A nanobody against an alpha/beta fold hydrolase

Our target is an alpha/beta fold hydrolase from Streptomyces rimosus, possibly just one domain of it, with this sequence: MTAAHDIEDIRVVAPDGVEIAVRDHGGNGPALLLLHGAGRNLVDWELVGPLLAEGHRVVAMDLRGHGKSGGGDEPWTFEGAVADVGAVLEELGIAGAVVVGHSLGGMVAACCLEGLDGTLGAVNLDGHGMGRAEQYVGLDRGYVERRLGEVW

Our binder is a nanobody of 122 residues, and it starts out like this: QVQLQESGGGLVQAGGSLRLSCAVSGSILAIVGADWYRQAPGKQRELVASLDFLRRTNYADSVKGRFTITRDNAKNTVYLQMNSLKPEDTAVYYCHAQLFLGGSDFEPVDYWGQGTQVTVSS

In silico complex, binder last:
């Protein structure tokens, strides 16, 4: 039985009408929302997302102006990105989540902790990798869970 | 081509006000933070005001209560409102921003404007 780890691609409409692409990795347990870095997309989580879903409810999204999300023709703002996270969590019925981000996504996570109800914590995965692909190739459940333990 | 363009400088009498603007143009992904610096002749460039991505502000002691940094997200423009100006505020004022450009940026990149002169006469 694999229903807890079924992957589902959906689209969520943000309050300003921008469509946000979401990949739901499923899972049960504390919720994680995964945010990629600048110039990237939610595919960066394809290797680690299913592993995290063995002990968490795991959702990844494309930031506005990235991947398959809309909003690329307007000035980018952290406030818009935070509203997008809120819309995704609300649509999926997730009352609280730790927001986990790389680089730009980590800054959005910090903004969520300050300005979005239901943000239980923020994890910034930025800092040590030199290439985006290399950073995600080496990422595993233990690494992410250690970084969750370091969340302020 | 990313550019920071300051405007709003000029000559003003002591006690007056000016509003500086810094328009960020070009292909950028995100403004992470913005600052105003100033440099008087013969002096080192000093931080005047800063605004980070969490909207926290910081001001040099010499300008607290007189200067206000703000941002208009819709226009990609940062402002410095300068009230109760004094002759010692005379300087070239520089906009500085930390930007993600949207390519394969690993970390934000620093950009500077060319500066705008503010002259406060007594």
């Amino acid at each position: 039985m694999t229903a807890a780890h079924d992957i589902e691609d959906i689209r969520v409409v943000a309050p300003d009408g921008v469509e946000i692409a979401v990949r739901d990795h499923g899972g049960n347990g504390p919720a994680l929302l995964l945010l990629h870095g600048a110039g990237r997309n939610l595919v960066d989580w394809e290797l680690v997302g299913p592993l995290l879903a063995e002990g968490h409810r795991v959702v990844a999204m494309d930031l506005r102006g990235h991947g398959k999300s809309g909003g690329g023709d307007e000035p980018w703002t952290f406030e818009g990105a935070v509203a997008d996270v809120g819309a995704v969590l609300e649509e999926l019925g997730i009352a609280g989540a730790v927001v986990v981000g790389h680089s730009l996504g980590g800054m959005v996570a910090a903004c969520c902790l300050e300005g979005l109800d239901g943000t239980l914590g923020a994890v910034n995965l930025d800092g040590h990798g030199m290439g985006r692909a290399e950073q995600y190739v080496g990422l595993d459940r233990g690494y992410v869970e250690r970084r969750l333990g370091e969340v302020w | 081509q990313v550019q920071l363009q300051e405007s709003g400088g000029g000559l003003v009498q002591a006690g007056g006000s000016l509003r500086l603007s810094c328009a960020v143009s070009g292909s950028i992904l995100a403004i992470v933070g913005a600052d105003w610096y100033r440099q008087a002749p013969g002096k080192q460039r000093e931080l005047v005001a800063s605004l980070d991505f969490l909207r926290r502000t910081n001001y040099a002691d010499s300008v607290k209560g007189r200067f206000t940094i703000t941002r208009d997200n819709a226009k990609n423009t940062v402002y410095l409102q300068m009230n109760s100006l004094k002759p010692e505020d005379t300087a070239v004022y520089y906009c500085h921003a930390q930007l993600f450009l949207g390519g394969s940026d690993f970390e934000p990149v620093d950009y500077w404007g060319q500066g705008t002169q503010v002259t406060v006469s007594s």

Residues are numbered sequentially along each chain, with no antibody numbering scheme. Every structure and outcome here comes from computation, not from measurement.

Let's begin with the site. On the target, helices present F78, L104, M107, A110 and C111, a largely nonpolar surface, along with the acidic E79 and E114. Loops contribute A38, H66, W76, T77 and S103.

The nanobody meets this site with all three of its binding loops, the CDRs. In CDR1, L29 rests against the target's A38, H66 and W76, A30 against W76, and V32 against M107. In CDR2, F53 and L54 cover the helical surface, while R55 forms a salt bridge with the target's E79. In CDR3, F100 lies against the target's A38, L104 and M107, and F106 reaches S103 and G129. The framework joins in through N73, which contacts the target's T77 and hydrogen bonds to E79.

Each trial makes one or more replacements in the best nanobody so far, which we'll call the incumbent, and is judged against it.

The first trial combines F to L at position 53, R to Q at position 55 and F to I at position 106. Predicted binding is far weaker. In the incumbent, the ring of F53 sits against the target's F78, M107, A110 and C111, R55 pairs with E79, and F106 lies on G129. Leucine offers less surface than that ring, and neutral glutamine cannot form a salt bridge. Either loss could matter, but the variant cannot be placed reliably on the target, and we cannot divide the blame among the three replacements.

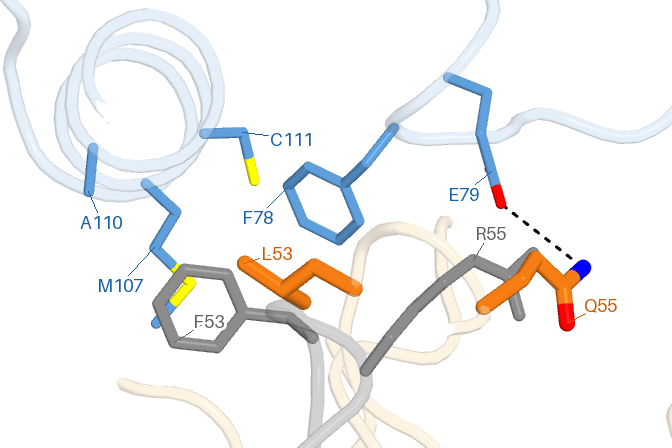
F to L at position 53 and R to Q at position 55, with old side chains in gray, new ones in orange, and the target's F78, E79, M107, A110 and C111 in blue. In every panel, a dashed line is a polar contact in that particular model; a bond that most other predictions lack is treated as absent in the text.

Trial two is L to F at position 29, and predicted binding is weaker. The leucine contacts the target's A38, H66 and W76. The phenylalanine keeps H66 and W76 but exchanges A38 for L104. Perhaps the larger, rigid ring fits less comfortably among these loops, although the exchange alone does not explain the decline.

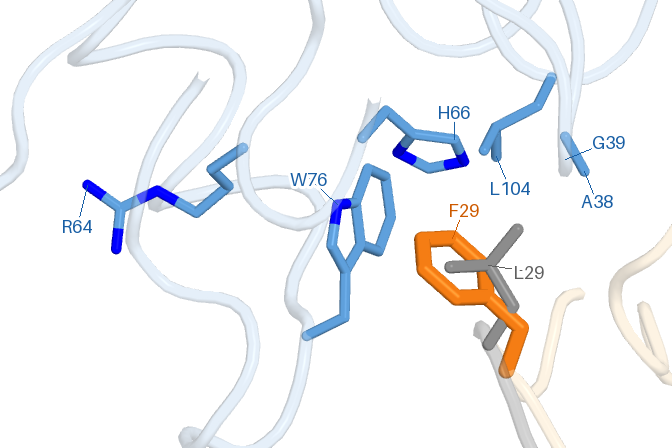
L to F at position 29, among target residues including A38, H66, W76 and L104.

In trial three, L to F at position 54 makes predicted binding much weaker. The binder's L54 lies along a target helix, against A110, C111 and E114. With phenylalanine there is no dependable model of the complex to inspect, but a reasonable inference is that this spot has room for a leucine and not for an aromatic ring.

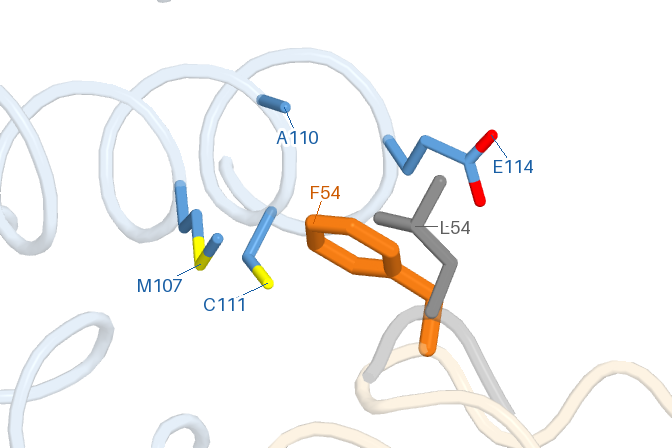
L to F at position 54, with the variant laid onto the incumbent's pose beside the target's M107, A110, C111 and E114.

Trial four takes us to CDR3, with F to V at position 100. Predicted binding is far weaker. The phenylalanine spans from A38 in a target loop to L104 and M107 in a helix, and the valine variant finds no convincing position. Valine is also hydrophobic, but it is probably too short to bridge that distance.

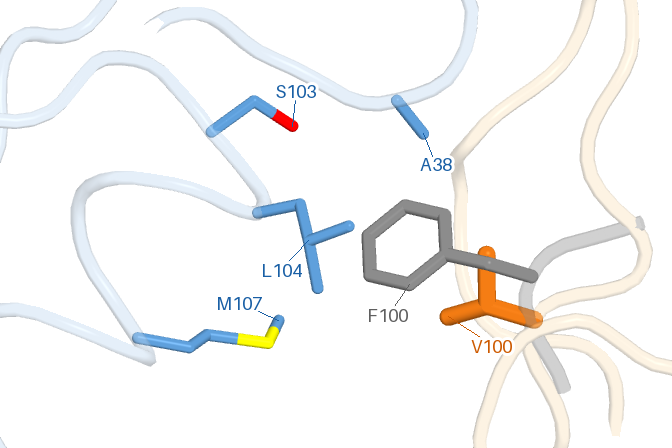
F to V at position 100, with the target's A38, S103, L104 and M107.

Trial five brings together F to M at position 53, L to E at position 54 and D to G at position 105. The result is much weaker predicted binding. The binder's D105 only grazes the target's A38, whereas F53 and L54 cover the helical patch. Methionine gives up the flat ring, and glutamate would put a negative charge on a nonpolar surface beside the target's own E114. These are plausible costs, but none is isolated here, and the variant's placement is uncertain.

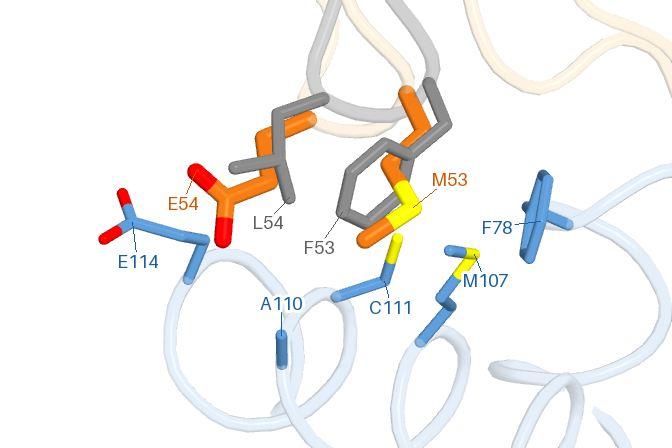
L to E at position 54 and F to M at position 53, with the target's F78, M107, A110, C111 and E114.

With S to G at position 104, trial six leaves predicted binding about the same. The serine has no lasting contact with the target, and the glycine merely brushes A38 and G39. Little is lost or gained, and the starting design remains the incumbent.

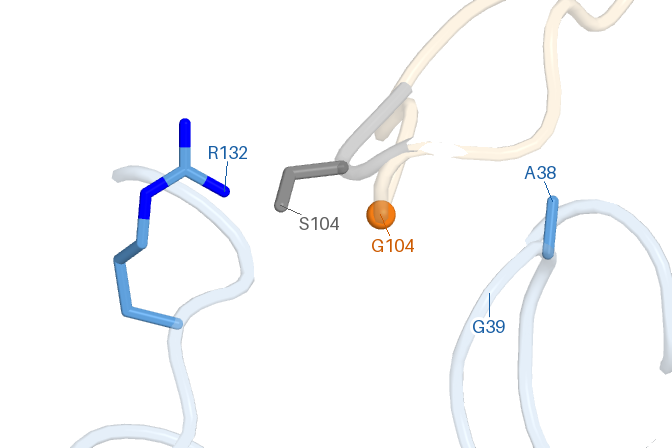
S to G at position 104, near the target's A38, G39 and R132.

Trial seven is F to W at position 53, and predicted binding comes out far weaker. Tryptophan keeps an aromatic face to offer the target's F78, M107, A110 and C111, yet no trustworthy complex emerges. Being aromatic is evidently not enough, and the double ring may be too large for the space.

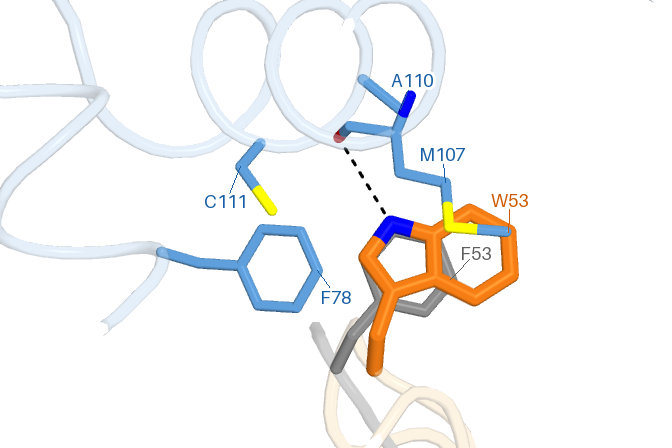
F to W at position 53, beside the target's F78, M107, A110 and C111.

In trial eight, S to D at position 104, predicted binding is essentially unchanged. Where the serine makes no steady contact, the aspartate skims the target's A38, R40 and A133. You might expect an acid to benefit from a nearby arginine, but the model shows no salt bridge.

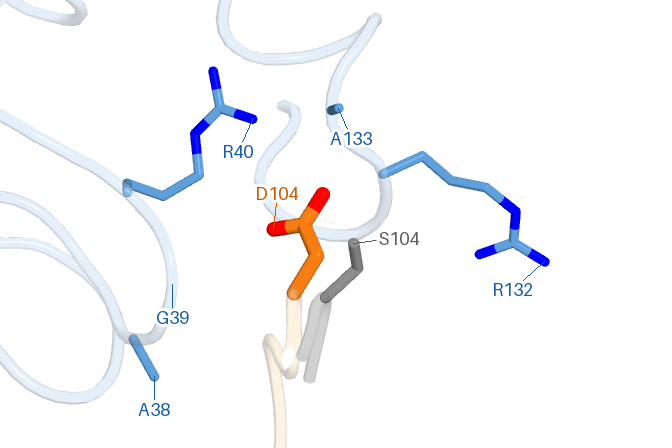
S to D at position 104, with the target's A38, G39, R40, R132 and A133.

Trial nine, F to I at position 53, gives far weaker predicted binding. The ring that lies against the target's F78, M107, A110 and C111 is gone, and the variant has no well-defined placement. Isoleucine and tryptophan each fare badly alone, as do leucine and methionine alongside other replacements. All are hydrophobic, which suggests that this patch selects for the particular size and shape of phenylalanine.

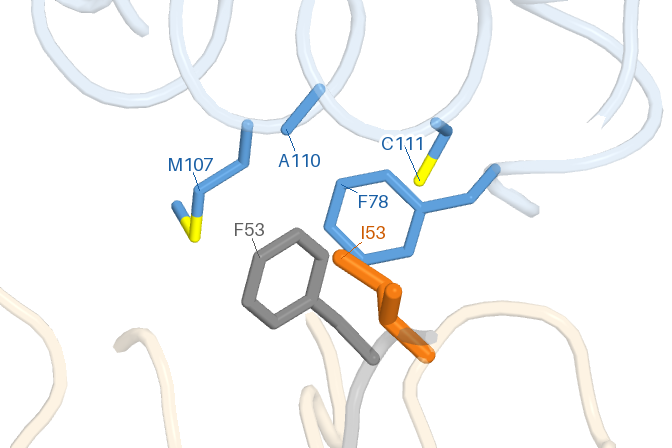
F to I at position 53, with the target's F78, M107, A110 and C111.

For trial ten we have S to E at position 104, and predicted binding stays roughly level. Neither residue holds a contact with the target. Glycine, aspartate and glutamate have now all made little difference, as we would expect of a position at the margin of the interface.

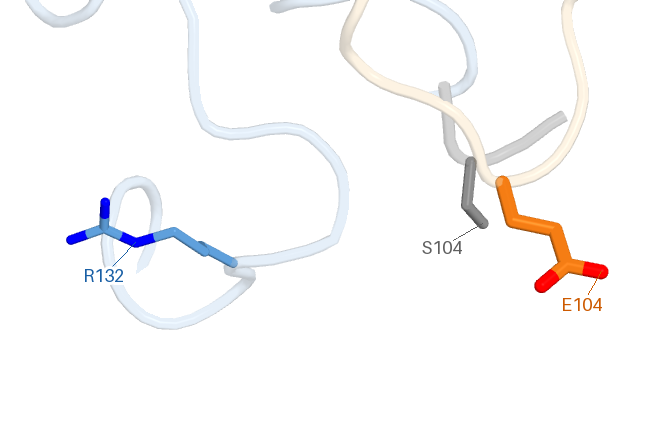
S to E at position 104, with the target's R132.

Trial eleven combines G to L at position 102, S to G at position 104 and F to D at position 106. Predicted binding is stronger, and all three replacements pass into a new incumbent. Before, the binder's F106 lies on the target's G129 and makes a backbone hydrogen bond to S103. Now D106 nestles against the target's G37, A38 and S103. It keeps that backbone bond and adds hydrogen bonds to the target's H102, S103 and the backbone of A38.

A short carboxylate is well suited to accepting hydrogen bonds from a backbone amide, a histidine and a serine. Meanwhile, the binder's position 102 loses a faint touch on the target's G39, and neither its new L102 nor its G104 holds a steady contact. The contacts therefore point toward the aspartate, but it is not tested alone, and the other two replacements could help by shaping the loop.

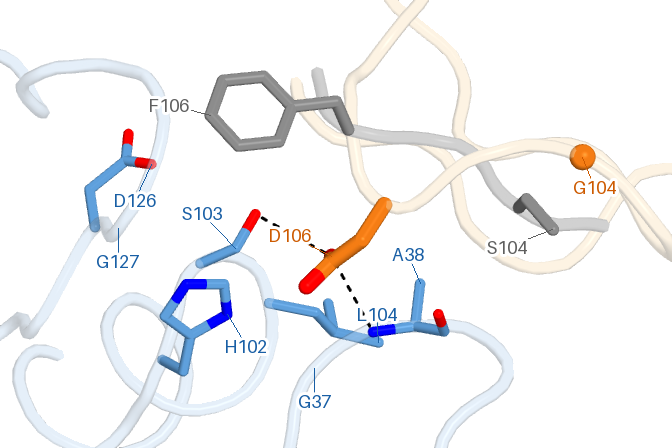
F to D at position 106 and S to G at position 104, with target residues including G37, A38, H102 and S103.

Trial twelve makes one replacement, G to T at position 33, with no appreciable change in predicted binding. Neither residue engages the target. Elsewhere the binder's F53 loses contact with the target's A110, apparently at little cost. The incumbent keeps its glycine.

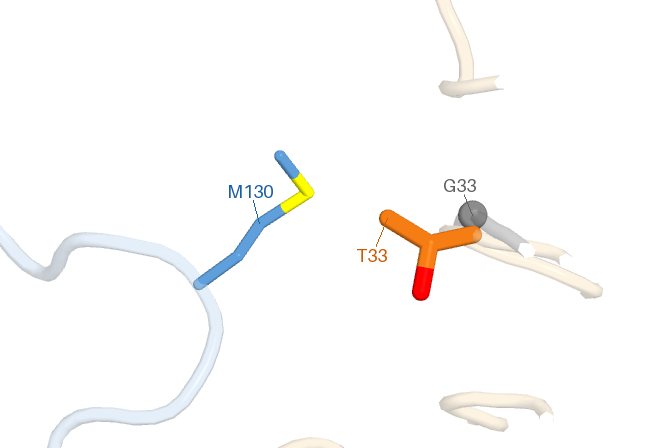
G to T at position 33, with the target's M130.

Trial thirteen is I to P at position 28. Predicted binding is stronger, so this variant becomes the incumbent. The isoleucine has no stable contact and the proline only grazes the target's G72, so we have to look further afield. The binder's L29 gives up its packing against the target's A38, H66 and W76. The binder's L102, from CDR3, now settles onto H66 and W76, and its backbone hydrogen bonds to that of the target's G39. Proline restricts the backbone, and it may hold CDR1 in a shape that lets CDR3 take over this surface. A replacement can matter through contacts that other residues make.

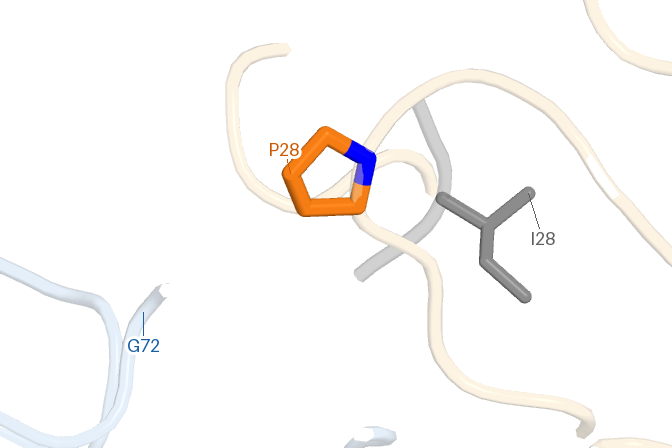
I to P at position 28, with the old binder laid onto the new pose near the target's G72.

In trial fourteen, L to V at position 29, predicted binding holds about steady. By now the leucine makes only glancing contact with the target's W76, and valine does the same. There is presumably little packing left to lose, and the incumbent stands.

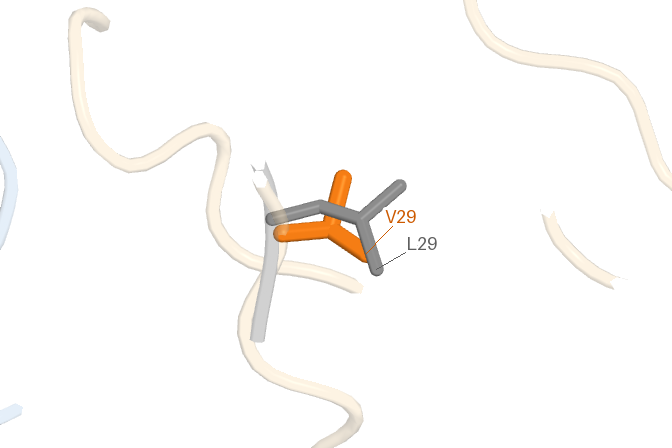
L to V at position 29, with no target residue close enough to be drawn.

Trial fifteen, L to R at position 102, makes predicted binding weaker. The leucine rests on the target's H66 and W76, with backbone hydrogen bonds to G39 and H66. Arginine loses all of this and just brushes the target's G72. The binder's L29 returns to A38 and H66, but that does not make up the difference. A compact nonpolar side chain seems to suit these rings better than a long, charged one, and the leucine stays.

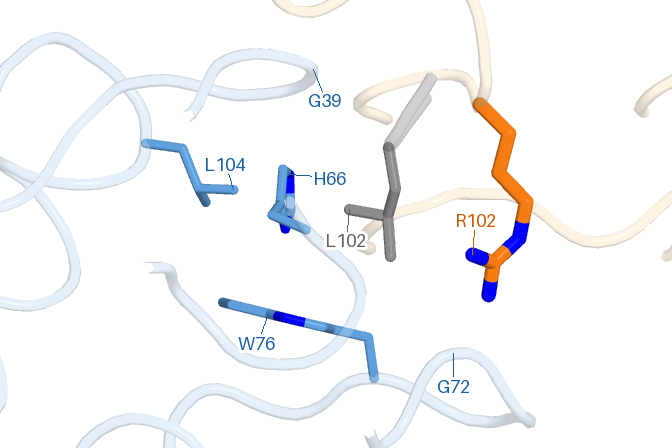
L to R at position 102, with the target's G39, H66, G72, W76 and L104.

Trial sixteen combines I to F at position 31, R to G at position 55 and D to G at position 106. Predicted binding is far weaker. Position 31 only skims the target's F78 with either residue. Glycine at 55 loses the salt bridge to the target's E79, and glycine at 106 leaves just a backbone hydrogen bond to S103 in place of the aspartate's network.

The nanobody also shifts. Its L54 leaves the target's E114 and its N73 leaves T77 and E79, while its L29 gains W76 and its F53 regains A110. Removing two polar anchors is a likely explanation, though we cannot separate the three replacements.

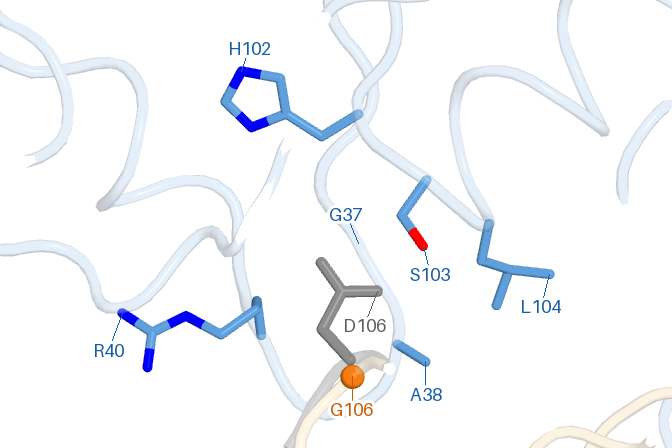
D to G at position 106, with the target's G37, A38, R40, H102, S103 and L104.

The best design overall is therefore the one from trial thirteen. It carries I to P at position 28, G to L at position 102, S to G at position 104 and F to D at position 106. Its predicted binding is far stronger than that of the starting design, although confidence in the modelled interface is only moderate.

Here is its sequence: QVQLQESGGGLVQAGGSLRLSCAVSGSPLAIVGADWYRQAPGKQRELVASLDFLRRTNYADSVKGRFTITRDNAKNTVYLQMNSLKPEDTAVYYCHAQLFLLGGDDEPVDYWGQGTQVTVSS

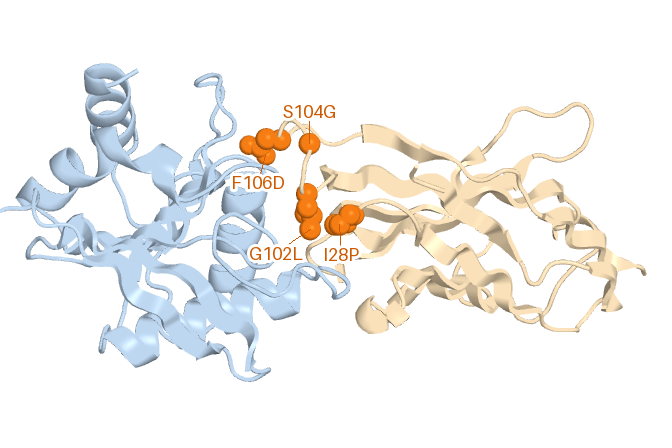
The whole final complex, with the target in pale blue, the binder in pale orange, and the side chains that differ from the start as orange spheres.

So what does this target want from a binder? On its helical surface, the predictions favor closely fitted hydrophobic side chains: phenylalanine at binder position 53, leucine at 54 and phenylalanine at 100. Around them, the best design keeps A30 on the target's W76, V32 on M107, and R55 and N73 on E79. At the target's loops, the predictions favor a CDR3 with aspartate at 106, hydrogen bonding to the target's A38, H102 and S103, and leucine at 102, which covers H66 and W76 once the binder has proline at 28.

Binder position 104 tolerates every residue tried, and 33 accepts threonine. The predictions argue against phenylalanine at 29 or 54, a larger ring or an aliphatic side chain at 53, a short side chain at 100, arginine at 102, and combinations that strip away the charged groups at 55 and 106.